Side-chain edits in a nanobody directed at a RelE/ParE family toxin

The surface covered by the binder is a stretch of β-strands, with neighbouring loops and helices, on a type II toxin-antitoxin system RelE/ParE family toxin from the DPANN group. All structures and binding outcomes given here are computed, and none is measured.

Target sequence: MIDVVVTFDEDFAGQKYDQLKKDVKNNTSKPDKPTYSQLLDKIDQTILLLKKNPTKGNLIPRMYLNKKTFDMYQTNKIFRIELIGYWRLLYTIIGHPDHKEVMVLDFMDHDKYNKIFNYRKR

Starting nanobody (VHH): QVQLQESGGGLVQAGGSLRLSCAGSGRTSNIRYMAWFRQAPGKEREFVSSIYWRPGTTVYRDSVKGRFTIARDNAANAVYLQMNSLKPEDTAVYYCAAYDGINRPYYWGQGTQVTVSS

The predicted pose of the binder on its target:
Amino acid sequence: MIDVVVTFDEDFAGQKYDQLKKDVKNNTSKPDKPTYSQLLDKIDQTILLLKKNPTKGNLIPRMYLNKKTFDMYQTNKIFRIELIGYWRLLYTIIGHPDHKEVMVLDFMDHDKYNKIFNYRKR
Amino acid sequence: QVQLQESGGGLVQAGGSLRLSCAGSGRTSNIRYMAWFRQAPGKEREFVSSIYWRPGTTVYRDSVKGRFTIARDNAANAVYLQMNSLKPEDTAVYYCAAYDGINRPYYWGQGTQVTVSS
């Protein structure tokens, strides 16, 4: 059985995740969005899900990827999985000699996701 | 670039213990994963244990689970491999490796010899 480890890209997702945890503790949620607590809970649930099934998300088709997305995430193998409130979590899968790594690349709301991917058709 | 230096290898009787150390120097700010591999004569290099900086997850090869413990010291950019209940089958050159990004190669140390005698 191959172990799966879920990690964070420290340049984007890791910093966002740390900030989200601080925002929950400081009770600084925005009223027109999922609460920071709801978002954090869903991210943590999704991490557990991906440990059991790394391919549960959907691979983003090559046509939506370009130099900018590669510069941002350092890979063209990007999966997405839905969170709460139309938020998306992006991740990649890295094969190591004896285990798989699911690296969380980013998470964002619907508007930012569409700005990054959907209007950049090829 | 990252440079890795192993230490702590040597000769030990079966059932004994050794503690390997791996210290990183150079551009270490982005190291997120360090691991131990080993290679016995005439065999392929094999994974032994690893640790991720976040969330601190450890991974072990089945044959060392319960006997070996990997730990890190964030202040020193170093990892340790505590090897207990050593067996002759653990005899190998032990290599430290580090990985700091999706598309970057592994950085490797020079290795330290561990010899377990009956």
């Amino acid at each position: 059985m191959i172990d799966v480890v879920v990690t964070f890209d420290e340049d984007f997702a890791g910093q966002k995740y740390d900030q989200l945890k601080k925002d929950v503790k400081n009770n600084t949620s925005k009223p027109d969005k999922p609460t920071y607590s709801q978002l954090l809970d869903k991210i943590d649930q999704t991490i557990l899900l991906l440990k059991k099934n790394p391919t549960k998300g959907n691979l983003i088709p090559r046509m939506y990827l370009n130099k900018k997305t590669f510069d941002m995430y350092q890979t063209n193998k990007i999966f997405r999985i839905e969170l709460i409130g139309y938020w998306r979590l992006l991740y990649t899968i890295i094969g190591h000699p004896d285990h798989k790594e699911v690296m969380v690349l980013d998470f964002m709301d619907h508007d930012k996701y569409n700005k990054i991917f959907n209007y950049r058709k090829r | 670039q990252v440079q890795l230096q192993e230490s702590g290898g040597g000769l030990v009787q079966a059932g004994g213990s050794l503690r390997l150390s791996c210290a990183g120097s150079g551009r270490t700010s982005n190291i997120r994963y360090m691991a131990w591999f080993r290679q016995a004569p005439g065999k392929e290099r094999e994974f032994v244990s690893s640790i991720y900086w976040r969330p601190g997850t450890t991974v072990y090869r089945d044959s060392v689970k319960g006997r070996f413990t990997i730990a890190r010291d964030n202040a020193a950019n170093a990892v340790y491999l505590q090897m207990n209940s050593l067996k002759p089958e653990d005899t190998a050159v032990y290599y430290c490796a580090a990985y700091d990004g999706i598309n970057r190669p592994y950085y490797w140390g020079q290795g330290t010899q561990v010899t377990v005698s009956s």

Numbering runs sequentially along each chain, with no antibody scheme applied. Edits are always in the binder, and the toxin's residues are marked "target". Each mutant is made from, and compared with, the incumbent, meaning the best design so far. The starting nanobody, which has no reliably predicted binding position, is the first incumbent.

(1) Asn30→Gly + Tyr99→Leu alters CDR1 and CDR3, where the original residues have no assignable contacts. The pair renders the binder more potent in predicted binding, and the mutant becomes the incumbent. Gly30 makes no lasting contact and Leu99 only grazes target His96. The benefit may therefore come through loop shape, and it cannot be assigned to either edit.

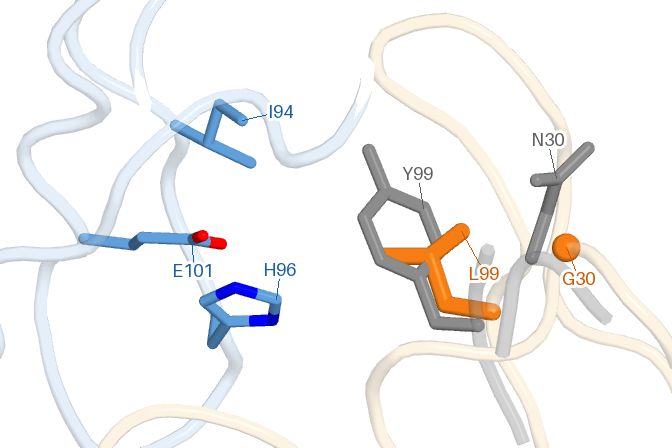
Tyr99→Leu and Asn30→Gly near target Ile94, His96 and Glu101, with old side chains gray, new ones orange and target residues blue. The close-ups each come from a single predicted structure, whose polar contacts are dashed; a bond that most other predictions lack is treated as absent in the text.

(2) Tyr33→His + Tyr52→Arg replaces two aromatic residues. Tyr33, in CDR1, rests against target His96 and His99; Tyr52, in CDR2, hydrogen-bonds to both and lies on target Val5, Thr7 and Glu101. With these edits, the modelled hold on the target loosens, and the incumbent stays. The mutant cannot be placed reliably, perhaps because a flexible, charged arginine is a poor substitute for a flat ring on these strands, though His33 may also contribute.

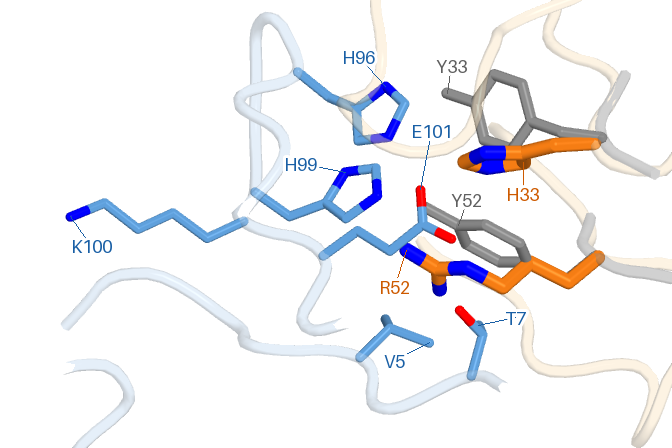
Tyr52→Arg and Tyr33→His, superposed on the incumbent's pose, with target Val5, Thr7, His96, His99 and Glu101.

(3) Asn103→Ser shortens a CDR3 residue that brushes target Thr75. For this mutant, predicted binding persists roughly unchanged, and the edit is not kept. Ser103 has no stable partner, which suggests that the light touch of the asparagine is worth little in this incumbent.

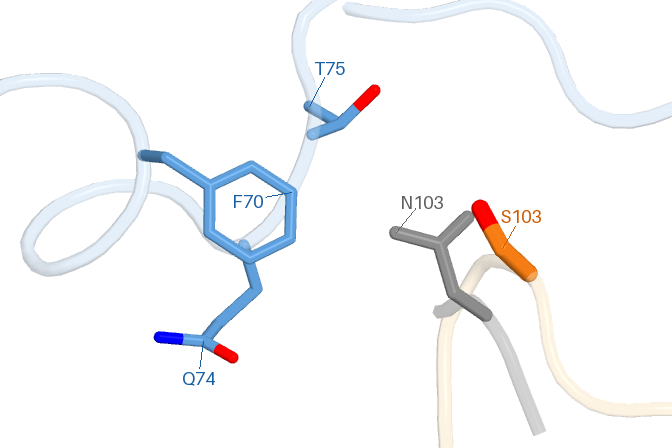
Asn103→Ser beside target Phe70, Gln74 and Thr75.

(4) Tyr52→Trp + Ile102→Thr + Tyr106→Leu changes the CDR2 tyrosine lying across the target strands, along with two CDR3 residues. Ile102 sits against target Ile94 and Met103, and Tyr106 hydrogen-bonds to target His96. What the combination does is sharply reduce predicted binding, and it is discarded. No dependable pose remains. Extra bulk at 52, a polar group facing hydrophobic partners at 102 and the missing hydroxyl at 106 are all possible causes.

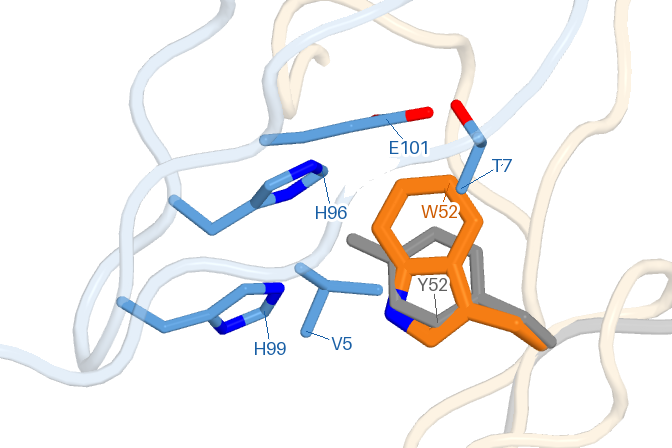
Tyr52→Trp, superposed on the incumbent's pose, with target Val5, Thr7, His96, His99 and Glu101.

(5) Thr57→Asn replaces a CDR2 residue in contact with target Val5. With asparagine in place, the binder is expected to bind about as well, so Thr57 stays. Asn57 retains the contact and adds a hydrogen bond to the backbone of target Val6. An exposed bond of this kind may gain little, since it replaces bonds to water.

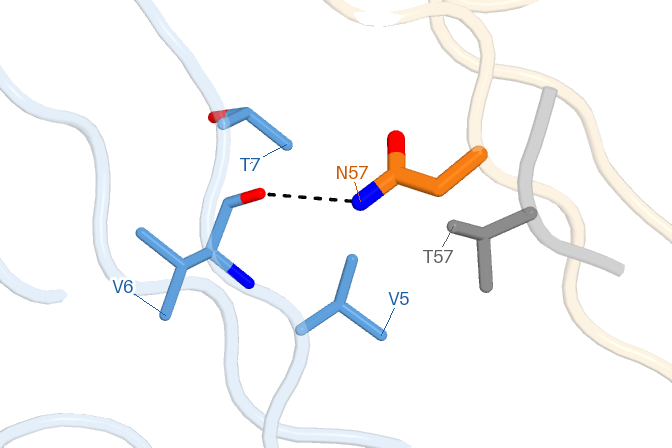
Thr57→Asn alongside target Val5, Val6 and Thr7.

(6) Tyr106→Thr removes the CDR3 ring whose hydroxyl bonds to target His96. The predicted change in binding is a decrease, and the incumbent is retained. The model no longer settles on a pose. Threonine also carries a hydroxyl but is probably too short to reach the histidine, and the ring may also have supported the loop.

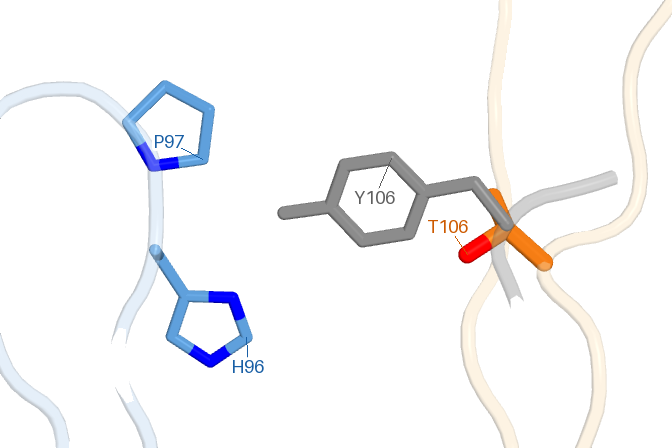
Tyr106→Thr near target His96 and Pro97.

(7) Ile102→Val trims one methyl group from the CDR3 residue resting on target Ile94 and Met103. The edit renders the binder more potent in the prediction and is carried forward. Val102 keeps target Met103 but exchanges target Ile94 for Gln74 and Thr75 in a neighbouring target loop. The smaller side chain, still branched and nonpolar, seems to seat better between strand and loop.

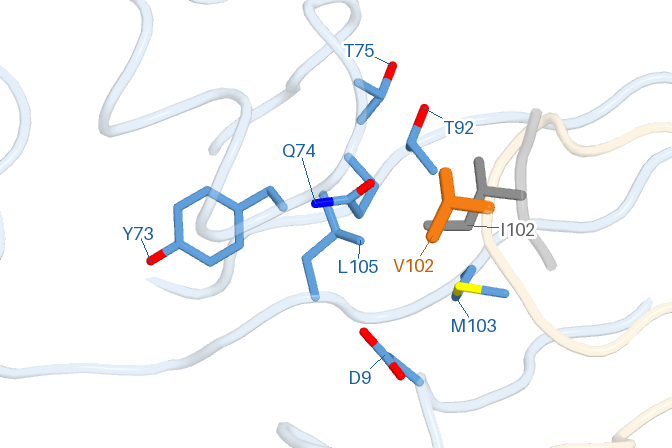
Ile102→Val among target Gln74, Thr75, Met103 and Leu105.

(8) Leu99→Trp + Asn103→Ser alters two CDR3 residues: Leu99 skims target His96, and Asn103 now hydrogen-bonds to target Thr75. With this pair, the computed hold loosens greatly, and neither edit is kept. The mutant has no trustworthy placement. The large indole may crowd the interface, but the serine, although tolerated earlier, now replaces a bonded residue and could share responsibility.

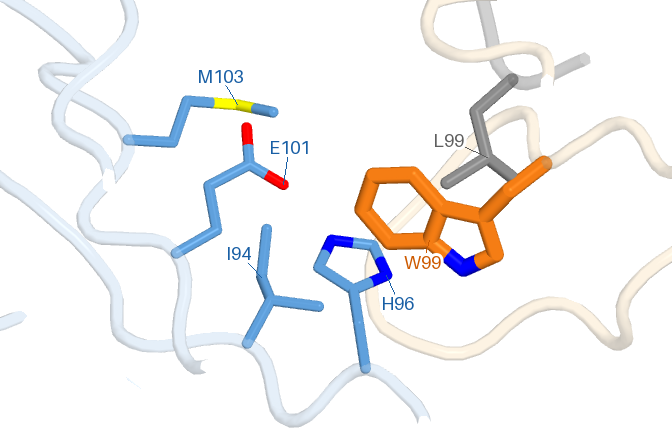
Leu99→Trp facing target Ile94, His96, Glu101 and Met103.

(9) Val59→Thr + Val102→Leu replaces the CDR2 valine touching target His99 and the CDR3 valine touching target Gln74, Thr75 and Met103. For this mutant, predicted binding deteriorates severely, and the incumbent stands. Its position on the target becomes uncertain. Leucine is longer and branches further from the backbone, which may fit poorly, while threonine makes a nonpolar contact polar; the two effects are not separated.

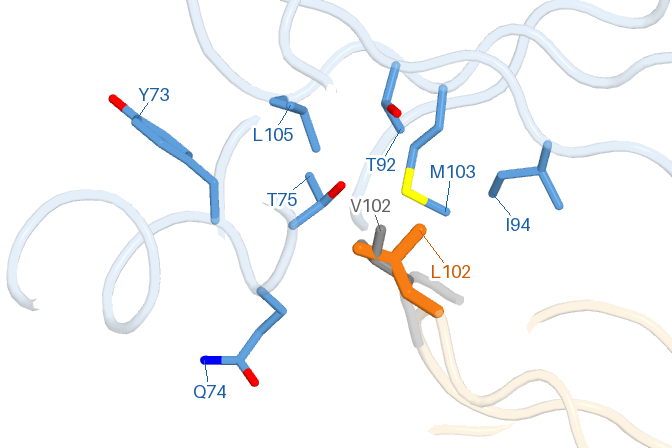
Val102→Leu among target Gln74, Thr75, Ile94 and Met103.

(10) Gly30→Ala + Arg32→Lys + Thr57→Gly spans CDR1 and CDR2. Gly30 has no steady partner, Arg32 forms a salt bridge with target Glu101 and leans on target Met103, and Thr57 touches target Val5. Together the edits greatly reduce modelled binding and are dropped. No clear pose emerges. Lysine keeps the charge but lacks arginine's broad, flat head, and Gly57 has no side chain to offer; either could matter, as could stiffening at position 30.

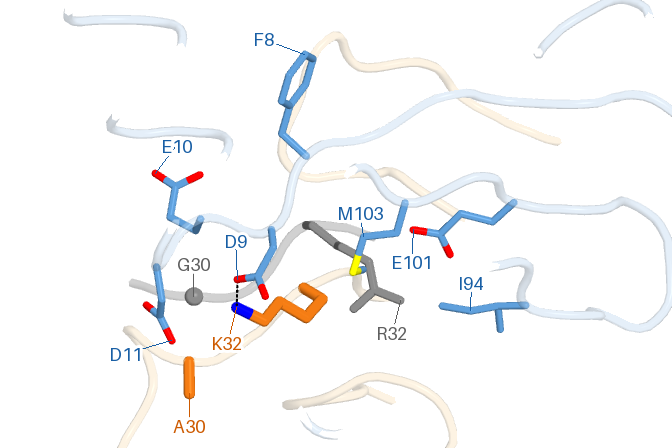
Arg32→Lys and Gly30→Ala near target Asp9, Glu10, Glu101 and Met103.

(11) Tyr52→Arg, now alone, replaces the ring that covers target Val5, Thr7, His99 and Glu101 and hydrogen-bonds to target His96 and His99. With arginine in place, the binder is predicted to bind far worse, so Tyr52 stays. A defined pose is lost through this edit alone. The site appears to need tyrosine's ring and hydroxyl more than a positive charge, despite the nearby glutamate.

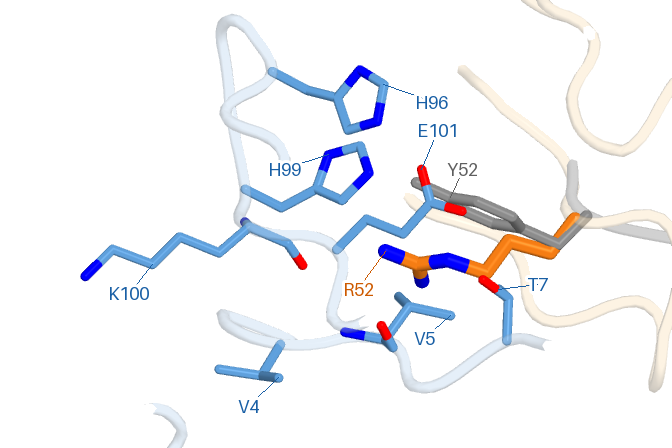
Tyr52→Arg, superposed on the incumbent's pose, with target Val5, Thr7, His96, His99 and Glu101.

(12) Tyr52→Glu + Arg54→Leu + Val59→Thr changes CDR2 at the same tyrosine, at the valine on target His99, and at Arg54. This arginine forms salt bridges with target Glu10 and Asp18, although it also lies near the like-charged target Lys21. The computed change in binding is a large decrease, and the mutant is set aside. It cannot be positioned with confidence. Leucine cannot form salt bridges, and Glu52 may be repelled by target Glu101, but no single cause is isolated.

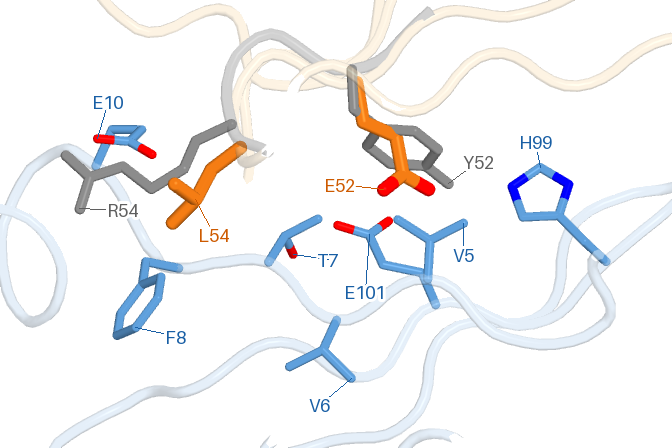
Tyr52→Glu and Arg54→Leu, superposed on the incumbent's pose, with target Val5, Thr7, Glu10, His99 and Glu101.

(13) Arg54→Tyr + Pro55→Ile + Gly101→Phe replaces the salt-bridging arginine, a CDR2 proline lightly touching target Val5, Val6 and Thr7, and a CDR3 glycine grazing target Met103. The combination renders the binder much less potent in the model and is not adopted. The pose is unresolved. Loss of charge at 54 and a ring forced in at 101 are both plausible explanations, and the effect of Ile55 cannot be read separately.

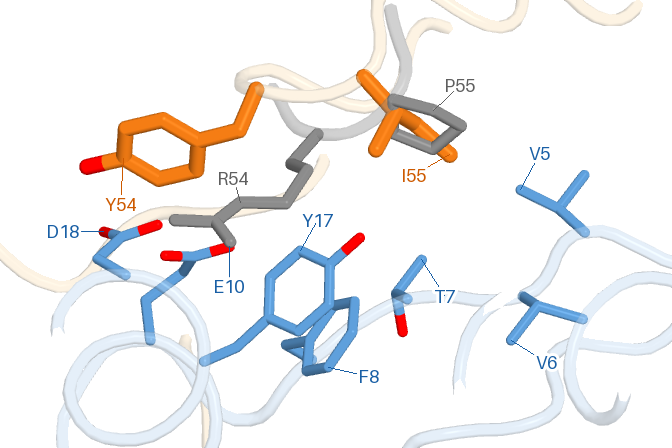
Arg54→Tyr and Pro55→Ile, superposed on the incumbent's pose, with target Val6, Thr7, Glu10 and Asp18.

(14) Arg32→Tyr + Tyr52→Arg + Val102→Ile affects the salt bridge to target Glu101, the ring beside target His99, and the valine against target Gln74, Thr75 and Met103. With these edits, the predicted hold loosens markedly, and the incumbent remains. No consistent placement is found. Arg52 and Ile102 have each fared worse than the present residues in single comparisons, so little can be inferred about Tyr32.

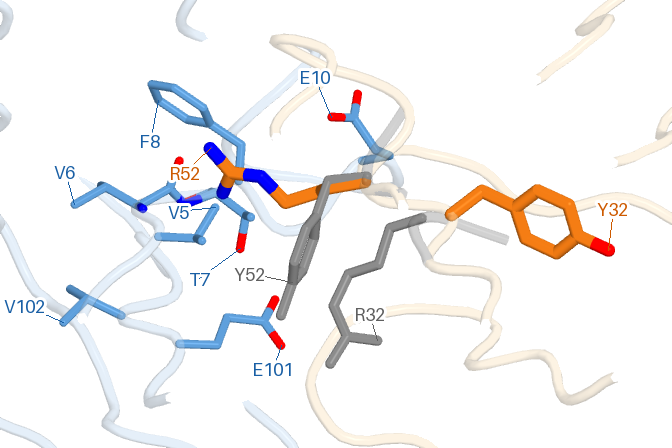
Tyr52→Arg and Arg32→Tyr, superposed on the incumbent's pose, with target Val5, Thr7, Glu10 and Glu101.

(15) Tyr33→Asn + Pro55→Ile + Gly56→Asp replaces the CDR1 ring on target His96 and His99, the proline skimming target Val5 to Thr7, and a CDR2 glycine with no steady contact. For this mutant, predicted binding improves greatly, and it becomes the incumbent. Ile55 rests on target Val6, while Asn33 and Asp56 have no lasting partners. Elsewhere, Arg32 gains packing against target Thr7 and Glu101, and framework Phe47 meets target His99. Framework Phe37 leaves target Pro97, and Tyr52 gives up its bond to target His96 and its contact with target Glu101. The nonpolar pairing at 55 and a reseating of the binder may both help, but the credit belongs to the edits jointly.

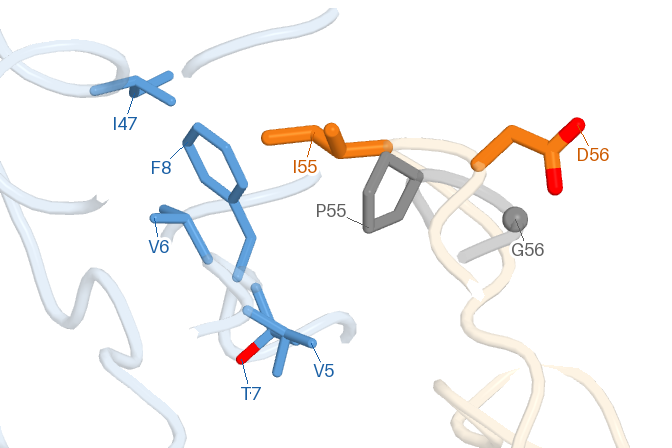
Pro55→Ile and Gly56→Asp near target Val5, Val6, Thr7 and Phe8.

(16) Gly101→Met adds a long side chain where CDR3 just reaches target Met103. The edit strongly reduces computed binding, and Gly101 is retained. The mutant has no credible pose. As is possible for the earlier phenylalanine, there may be no room for the side chain, or the loop may need a backbone conformation that favors glycine.

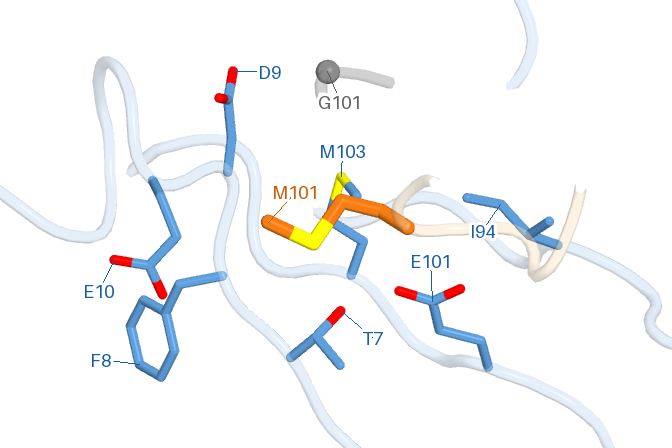
Gly101→Met, superposed on the incumbent's pose, with target Asp9, Ile94, Glu101 and Met103.

(17) Arg54→Phe + Val102→Ala alters two well-connected residues. Besides its salt bridges, Arg54 now lies against target Phe8 and Gly14 and hydrogen-bonds to the latter's backbone; Val102 contacts target Asp9, Gln74, Thr75, Met103 and Leu105. With both edits in place, the binder is expected to bind far worse, and the incumbent is unchanged. The placement becomes unreliable. Phenylalanine cannot reproduce the polar bonds and alanine probably underfills its site, though their shares are unknown.

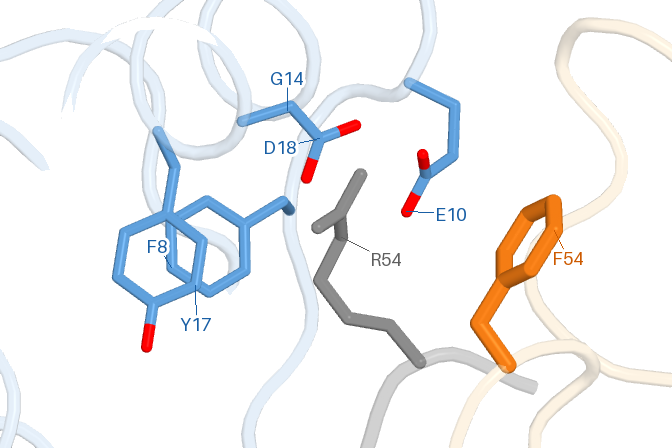
Arg54→Phe, superposed on the incumbent's pose, with target Phe8, Glu10, Gly14 and Asp18.

(18) Asn103→Ser recurs in an incumbent where the asparagine lightly touches target Gln74. The predicted change in binding is a large decrease, and Asn103 stays. Ser103 gains a hydrogen bond to the backbone of target Gln74, but Val102 loses target Leu105, and binder Asp100 comes close to the like-charged target Asp11. A shift of CDR3 may thus cost more than the new bond returns, which would explain why an edit that is neutral in one background is harmful in another.

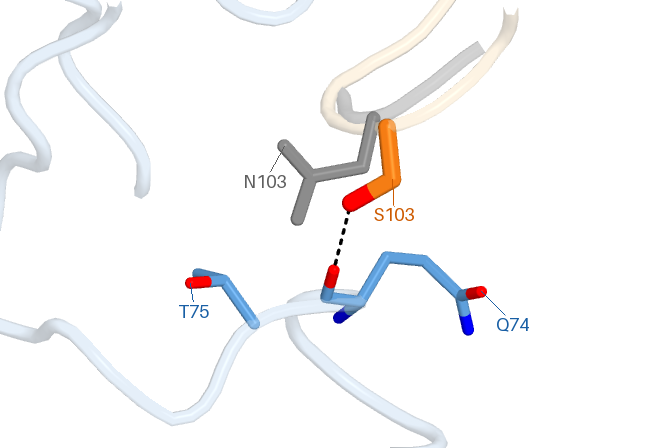
Asn103→Ser beside target Gln74 and Thr75.

The best design overall is mutant 15, which carries Asn30→Gly + Tyr33→Asn + Pro55→Ile + Gly56→Asp + Tyr99→Leu + Ile102→Val. It has a confidently modelled interface and is predicted to bind far better than the starting nanobody.

Final sequence: QVQLQESGGGLVQAGGSLRLSCAGSGRTSGIRNMAWFRQAPGKEREFVSSIYWRIDTTVYRDSVKGRFTIARDNAANAVYLQMNSLKPEDTAVYYCAALDGVNRPYYWGQGTQVTVSS

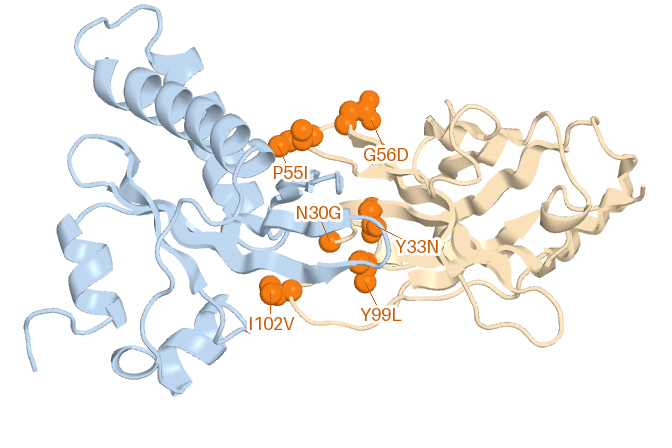
The whole final complex, with the target pale blue, the binder pale orange and side chains that differ from the start as orange spheres.

Against this target, the predictions favor an interface carried by binder positions 32, 52, 54 and 102. Position 52 suits tyrosine, lying on target Val5 and Thr7 and hydrogen-bonding to target His99. Position 102 suits a compact, branched, nonpolar residue between target Gln74, Thr75, Met103 and Leu105, with valine preferred to isoleucine. Arginine appears to suit both 32, paired with target Glu101, and 54, paired with target Glu10 and Asp18, although neither is tested by a single edit. Supporting contacts come from Ile55 on target Val6, Thr57 on target Val5 (asparagine serves about equally when tested), Val59 on target His99, and framework Phe47 on target Pro97, Asp98 and His99.

The predictions disfavor charge in place of Tyr52, bulk in place of Gly101 and, in the final design, serine in place of Asn103. They also favor keeping Tyr106, on the evidence of an earlier incumbent, although it is not among the final design's main contacts. An added hydrogen bond is not in itself a predicted gain, and the fit of the surrounding loop appears to matter more.